# Changing a minibinder against an HscB homolog

The target is the co-chaperone protein HscB homolog from Cellvibrionales.

Target sequence: MKNIEFSCDYFELFGLPVSYEIDLALLERRYQELQLKFHPDRHMRSTPQEQLLAVQYVSLINQAYTELKSTLSRARYLLSLQDKNYLNDSYTLHDPAFLMEQIEFRDELAEVSKSTNFCVARAELNQRVEERYEETKNTFKNYFNQHNFEVAAEALAKMQFLDKFLTELTQLNEELENFN

Starting binder sequence: MSEERLERIFRRSVEDYLELLRIALKSGGELDPANLKVAKKARKMMIKRFKELSKEERIELAKETIEQLKEIAEENPENKEEIEEAIKKLEKLL

Structure prediction before any mutation:
């Protein structure tokens, strides 16, 4: 059994090239193969140390899968492989036009919540913010592929703002479905 | 239900304003004028929305926001005057 080193990157763990664009079906298949290989039932007769290592590998496999599956976390992970300073708190977003757009989205949400047709209004706002997220994601991809990591890091910061807003829209909808 | 939604959204507007203010203050210890203008616009819109709340809710939220602004002023003494201006505008809601 080849040793899985805790210092290997998550792409290497799944046998994938280091890239923003990945084959999600292949990622899913490799994930399930590793889960079966290191499942505790497969190691019932192993030594206690071998059983502990199998549990640790499953935990690492789950963490790596979660990190690579999400477009936001994958982008963060890729930049961290280049230089963790791109994720530093000192990297400040300097795009007032983007920030103004976020304020406008927030103001629109206030009107949506007062609408007699909340579900439709929420879905329309959600679609527009998702389109902005997709545009920003493509900007990240293009500049990361060109090795322009400063612009890619700015795009990542924008993706984080947009993802937070989308999460709030999803939570708001779920609260309505679960209320009563 | 929509009343609970509005209160949650307005609390998020406070969080957004405070985040924007911190972004403007963190540019190497100097105020970023363009980002500060955005933060001030966010504050103006936030205050306009507070007036849609009941008097009790408006006062509670304004007090909470003022307390958080005081914390930011302690963290950013070089920019205390700018933050005190924001506090004065919110105190008018009390």
């Amino acid at each position: 059994m080849k040793n899985i080193e805790f210092s290997c990157d998550y792409f290497e763990l799944f046998g994938l090239p280091v890239s923003y664009e990945i084959d999600l079906a292949l990622l899913e298949r490799r994930y399930q193969e590793l889960q079966l290989k290191f499942h505790p039932d497969r190691h019932m007769r192993s030594t206690p140390q071998e059983q502990l290592l199998a549990v640790q590998y499953v935990s690492l496999i789950n963490q790596a899968y979660t990190e690579l599956k999400s477009t936001l976390s994958r982008a963060r992970y890729l930049l961290s492989l280049q230089d963790k300073n791109y994720l530093n708190d000192s990297y400040t977003l300097h795009d007032p036009a983007f920030l103004m757009e976020q304020i406008e989205f927030r103001d629109e949400l206030a009107e949506v919540s007062k609408s007699t047709n909340f579900c439709v209004a929420r879905a329309e706002l959600n679609q527009r913010v998702e389109e902005r997220y997709e545009e920003t994601k493509n900007t990240f991809k293009n500049y990361f592929n060109q090795h322009n990591f400063e612009v890619a890091a700015e795009a990542l910061a924008k993706m984080q703002f947009l993802d937070k807003f989308l999460t709030e829209l999803t939570q708001l909808n779920e609260e309505l479905e679960n209320f009563n | 239900m929509s009343e609970e939604r509005l209160e949650r959204i307005f609390r998020r507007s406070v969080e957004d304003y405070l985040e924007l203010l911190r972004i403007a203050l963190k540019s190497g210890g100097e105020l970023d004028p363009a980002n500060l203008k955005v933060a001030k616009k966010a504050r103006k819109m936030m205050i306009k929305r507070f007036k849609e709340l009941s008097k009790e809710e408006r006062i509670e939220l304004a007090k909470e926001t003022i307390e958080q602004l005081k914390e930011i002023a302690e963290e950013n003494p070089e920019n205390k005057e700018e933050i005190e201006e924001a506090i004065k505008k919110l105190e008018k809601l009390l």

Every structure and every shift in binding described here is a computed prediction, not a measurement.

## E52D

What consequence does the binder change E52D have for predicted binding to the target?

Binding is predicted to weaken, so the starting design remains the reference for comparison. On binder helix 2, E52 forms a salt bridge with target K114 but lies near the negative target E111. The shorter D52 keeps the bridge and avoids that neighbour, while binder R5 loses target F118. These contacts do not clearly explain the decline.

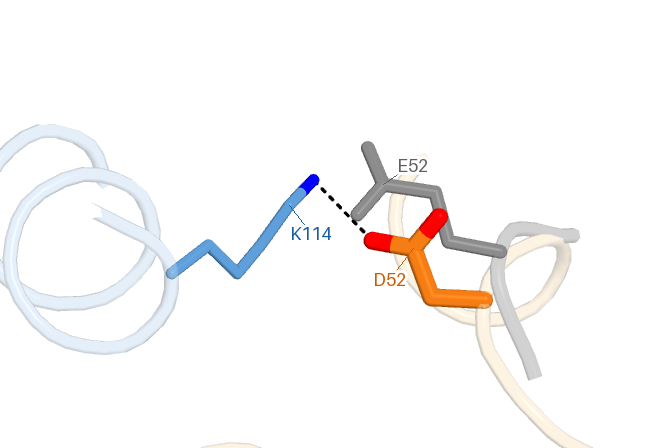
E52D is shown with the old side chain in gray, the new one in orange and target K114 in blue. Only one of the repeated predictions is pictured each time, with dashes for its possible hydrogen bonds; only those that persist from model to model count as bonds in the text.

## S13D and A34W

Is the S13D/A34W mutant expected to bind worse than the reference?

Yes, far worse. On binder helix 1, S13 rests against target R106, which D13 only grazes. On helix 2, W34 meets target P96 as alanine did. Elsewhere, the binder loses contact with target K114 and A110, plus a hydrogen bond to the target L93 backbone. Either change could be responsible.

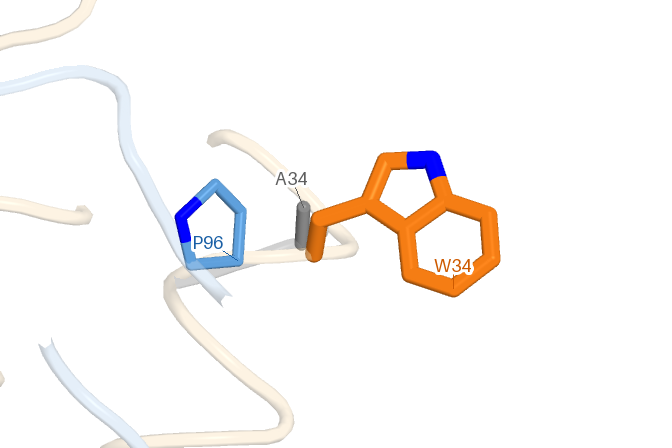
A34W is shown beside target P96.

## D16T and S27Q

Where does the D16T/S27Q mutant rank against the reference in predicted binding?

Above it, so this mutant becomes the reference. On binder helix 1, D16 forms a salt bridge with target R106, whereas T16 both hydrogen-bonds to that arginine and lies against it, as suits a side chain bearing a hydroxyl and a methyl. Binder loop residue 27 hardly reaches the target in either form. Binder L20 gains target F161, while binder I9 loses target A110. The contacts suggest T16 matters more, but neither change is tested alone.

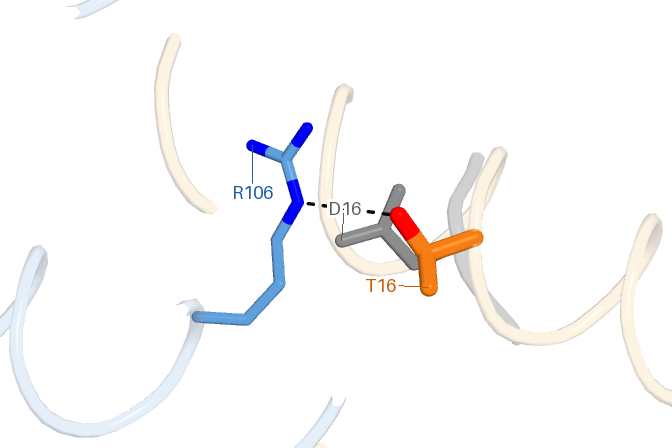
D16T is shown beside target R106.

## I9M and E19M

For modelled binding, is the I9M/E19M mutant an upgrade or a downgrade?

A large downgrade. Both helix 1 positions keep their partners: M9 meets target L109 and adds target S113, and M19 stays against target F161. However, binder L20 loses F161, and binder D32 loses its hydrogen bond to target H94. The flexible methionines may unsettle the fit, though their effects cannot be separated.

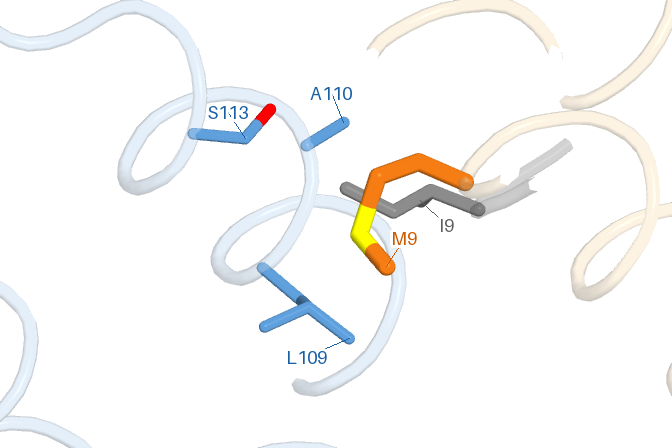
I9M is shown with target L109, A110 and S113.

## R12H and A34K

Is predicted binding better after R12H and A34K, or not?

It is worse. On binder helix 1, R12 forms a salt bridge with target E168, while H12 lies against target R106 and K164 instead. Binder K34 loses alanine's contact with target P96 and finds no lasting replacement. The whole binder shifts, rearranging several contacts and breaking the hydrogen bond from its T16 to target R106. Neither change can be blamed alone.

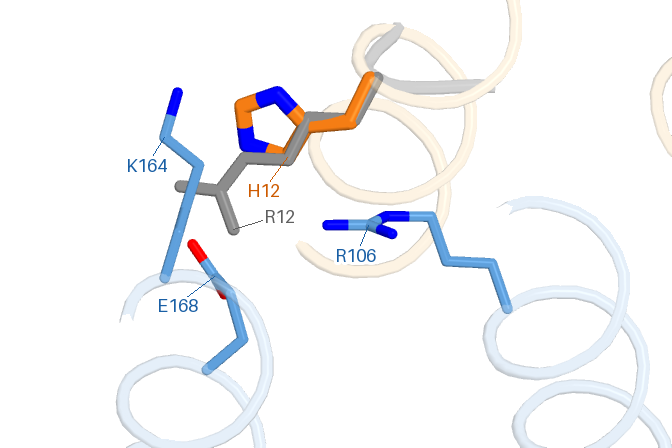
R12H is shown with target R106, K164 and E168, with the old binder overlaid on the new pose.

## R12N

What does R12N do to predicted binding?

Essentially nothing, and the reference keeps R12. Asparagine still lies against target E168, with a hydrogen bond replacing the salt bridge. A neutral polar partner therefore seems sufficient for this carboxylate.

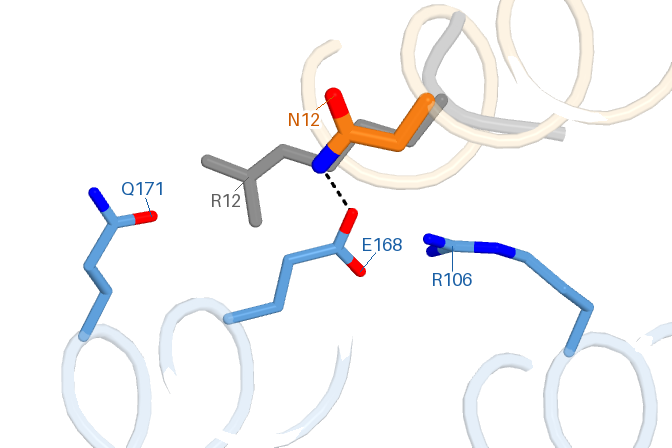
R12N is shown with target R106, E168 and Q171.

## R49N

Is the R49N mutant predicted to bind worse than the reference?

Yes, it is worse. From binder helix 2, R49 forms salt bridges with target D107 and E111, hydrogen-bonds to the D107 backbone and rests on target A110. N49 holds no stable contact with the target. Arginine's reach and charge apparently outweigh the cost of sitting near the positive target K114.

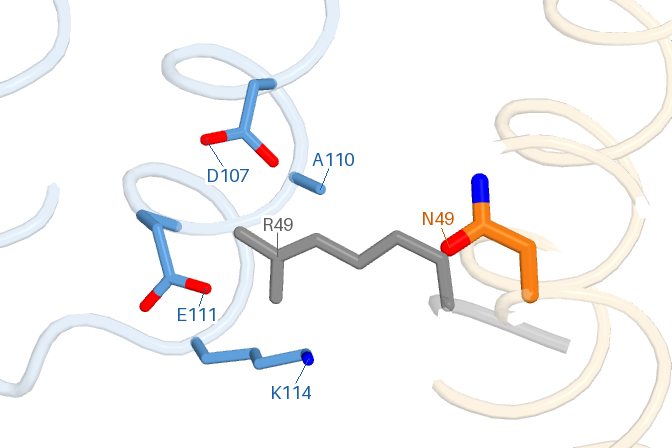
R49N is shown with target D107, A110, E111 and K114.

## R5V and T16W

How should the R5V/T16W mutant rank against the reference in computed binding?

Far below it. On binder helix 1, V5 keeps arginine's contact with target L172 but loses target S113. Binder W16 spreads across target Q102, R106 and F161, giving up threonine's hydrogen bond to R106. Binder L20 also loses F161, and binder R49 no longer nestles against target E111. The bulky indole may crowd the interface, although this pair alone cannot establish that.

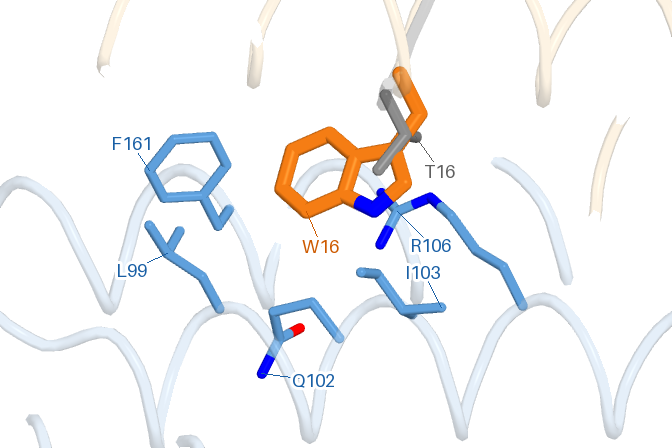
T16W is shown with target L99, Q102, I103, R106 and F161.

## K26H

Is K26H an upgrade or a downgrade for predicted binding?

Neither; it is a sideways move and is not kept. In the binder loop, K26 leans on target S90, whereas H26 only brushes target S90 and Y91. The lysine contact seems to contribute little.

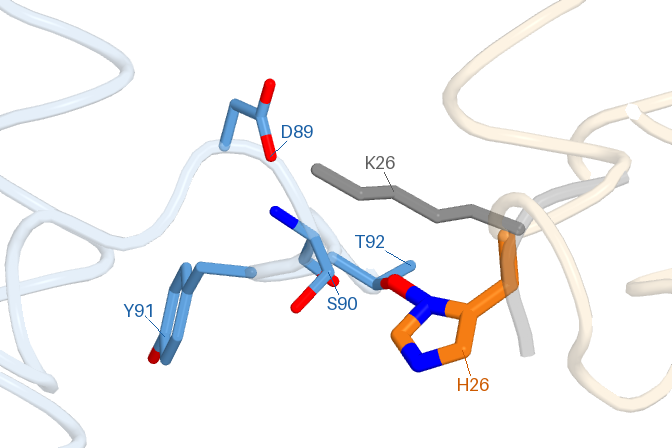
K26H is shown with target D89, S90, Y91 and T92.

## R5V

Is binding expected to be better after R5V alone?

No, it is about the same, and R5 stays. Valine again retains target L172 and loses target S113, and the hydrogen bond from binder D32 to target H94 disappears without evident cost. This points to T16W as the likely cause of the large drop with R5V/T16W.

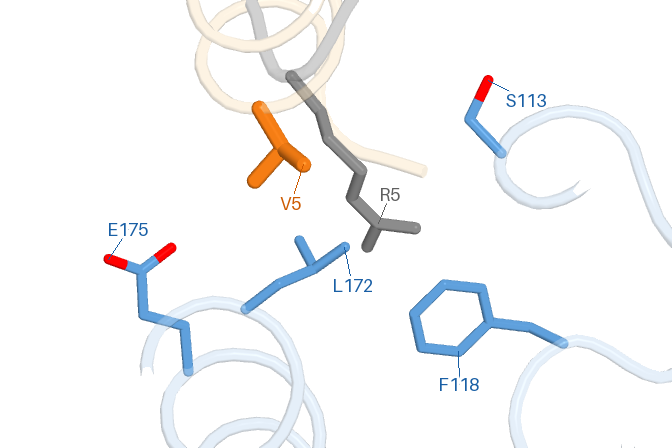
R5V is shown with target S113, F118, L172 and E175.

## K26T and M45H

What consequence do K26T and M45H have for modelled binding?

It becomes weaker. Binder T26 leaves target S90 and only skims target Y91. On helix 2, M45 lies against target I103 and D107; H45 keeps I103 and hydrogen-bonds to D107. Nearby, binder R49 loses its close fit against target A110 and E111. Since position 26 tolerates histidine, M45H is the likelier cause, but it is not isolated.

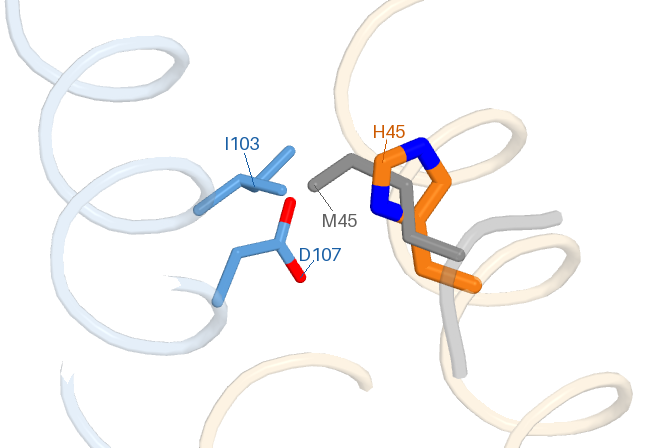
M45H is shown with target I103 and D107.

## R12N and S13A

Is the R12N/S13A mutant worse than the reference in predicted binding?

No, it is roughly equivalent, and neither change is kept. Binder N12 again trades the salt bridge to target E168 for a hydrogen bond. Binder A13, like serine in this reference, makes only glancing contact with target R106, so the hydroxyl appears dispensable.

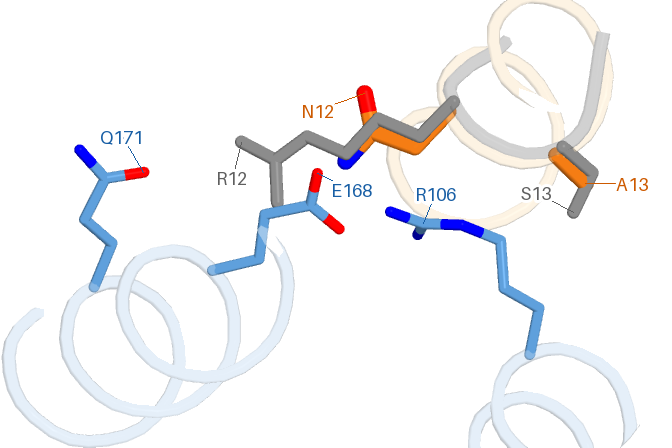
R12N and S13A are shown with target R106, E168 and Q171.

## T16E

Where does the T16E mutant stand against the reference in modelled binding?

About level, so T16 stays. Glutamate replaces the hydrogen bond to target R106 with a salt bridge and lies along both R106 and target I103. Binder L20 loses target F161, and binder D32 loses its bond to target H94. Negative charge is evidently acceptable here. Threonine and glutamate both combine a polar link with a close fit against R106, which may be what this position needs.

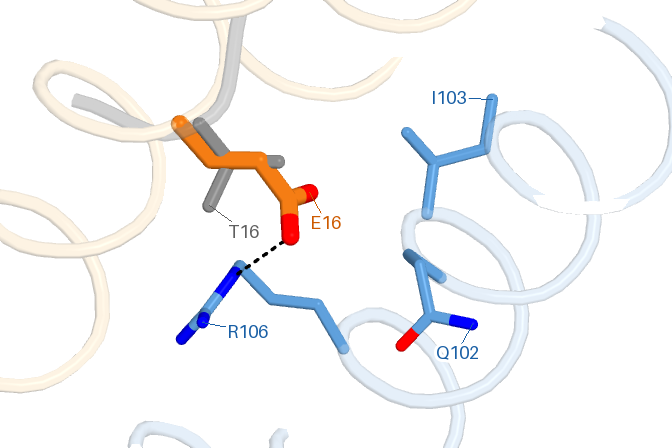
T16E is shown with target Q102, I103 and R106.

## R49M

For computed binding, is the R49M mutant an upgrade or a downgrade?

A large downgrade. Methionine scarcely reaches target R106, D107 and A110, and arginine's backbone hydrogen bond and salt bridges to target D107 and E111 are gone. Together with R49N, this suggests that neither length nor polarity alone can replace a long, positive side chain at this acidic patch.

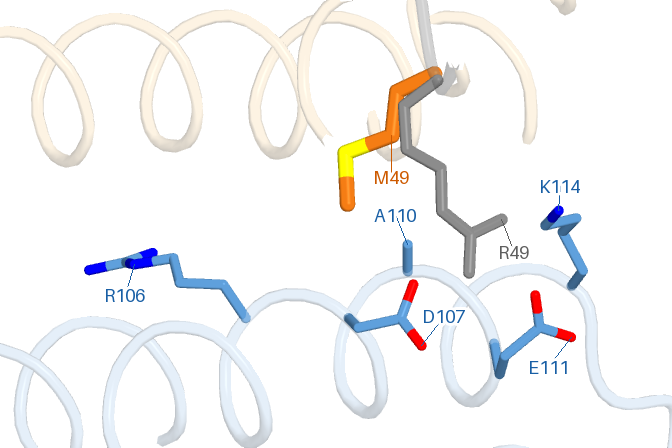
R49M is shown with target R106, D107, A110, E111 and K114.

## L20I

Is predicted binding better after L20I, or not?

It is better, and this mutant becomes the reference. On binder helix 1, L20 contacts target L99, I103 and F161. I20 keeps L99 and I103 but gives up F161, while binder I9 regains target A110. Isoleucine branches closer to the backbone and may seat the helix better on this hydrophobic patch. The result also suggests that losing the F161 contact does not by itself explain the earlier declines.

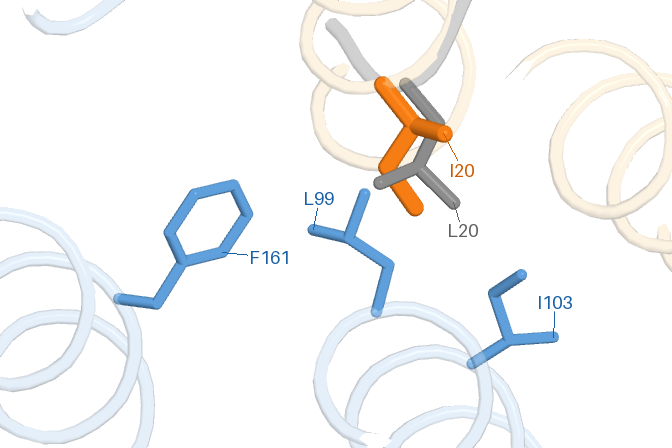
L20I is shown with target L99, I103 and F161.

## R5M and K41H

What effect do R5M and K41H have on predicted binding?

No appreciable effect, so the reference stands. Binder M5 keeps target L172 and exchanges target S113 for L176. On helix 2, H41 retains lysine's contact with target M100 and adds target I103. Binder M1 gains target F118, but binder I9 and M45 lose target A110 and I103, respectively. The gains and losses may cancel.

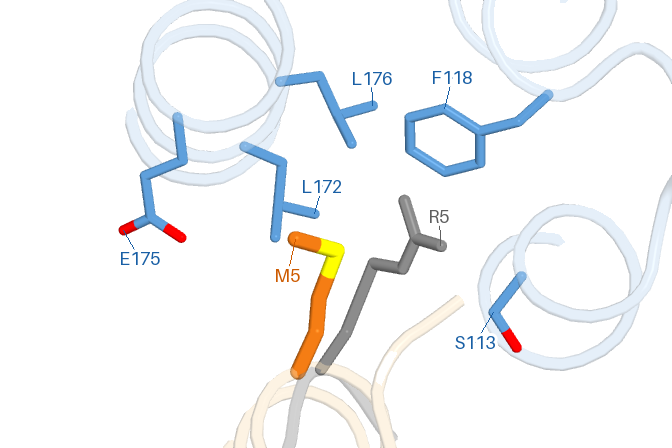
R5M is shown with target S113, F118, L172, E175 and L176.

## N35S and K41R

Is the N35S/K41R mutant expected to bind worse than the reference?

No, it is comparable, and the reference is unchanged. On binder helix 2, N35 hydrogen-bonds to the target L93 backbone and touches target L99; the shorter S35 merely brushes target P96. Binder R41 keeps target M100 and adds target I103 and a salt bridge to target E104. Other contacts also come and go. One change may offset the other, or both may matter little.

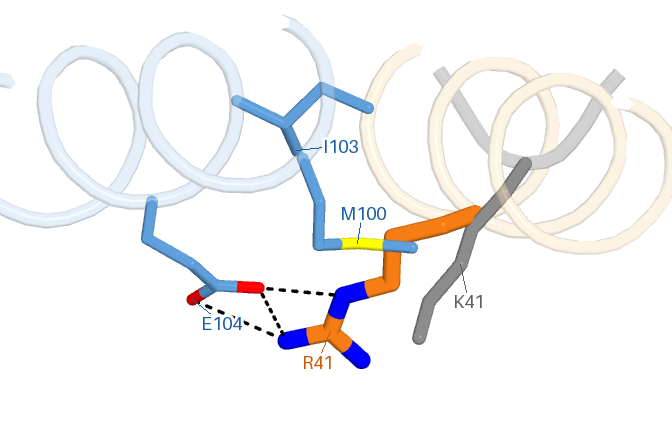
K41R is shown with target M100, I103 and E104.

## D16T, L20I and S27Q together

The best design carries D16T, L20I and S27Q. It is predicted to bind far better than the starting design, and its interface is modelled with confidence.

Final binder sequence: MSEERLERIFRRSVETYLEILRIALKQGGELDPANLKVAKKARKMMIKRFKELSKEERIELAKETIEQLKEIAEENPENKEEIEEAIKKLEKLL

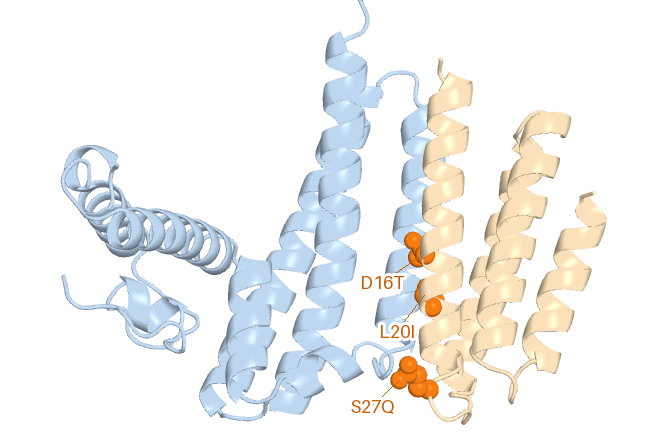
The final complex is shown with the target in pale blue, the binder in pale orange and the side chains that differ from the start as orange spheres.

## What this target wants from a binder

The predictions favor two helices that cover the target's hydrophobic surface and pair with the charges beside it. Binder I20, I23, V38, A42 and M45 together cover target L99, M100, I103 and F161, with isoleucine preferred to leucine at position 20. Binder I9 meets target L109 and A110.

The clearest preference is for arginine at binder position 49, facing target D107 and E111; asparagine and methionine both weaken predicted binding. Binder position 16 suits threonine or glutamate, which bond with and lie against target R106, while tryptophan appears best avoided. At binder position 12, either arginine or asparagine can partner target E168.

Binder positions 5, 26, 35 and 41 appear more forgiving, and added contacts there bring no predicted gain in the mutants tried. The predictions disfavor the pairs S13D/A34W, I9M/E19M, R12H/A34K and K26T/M45H, so the cautious choice is to keep small residues at binder positions 13 and 34, along with I9, E19 and M45. They also favor glutamate over aspartate at binder position 52, opposite target K114.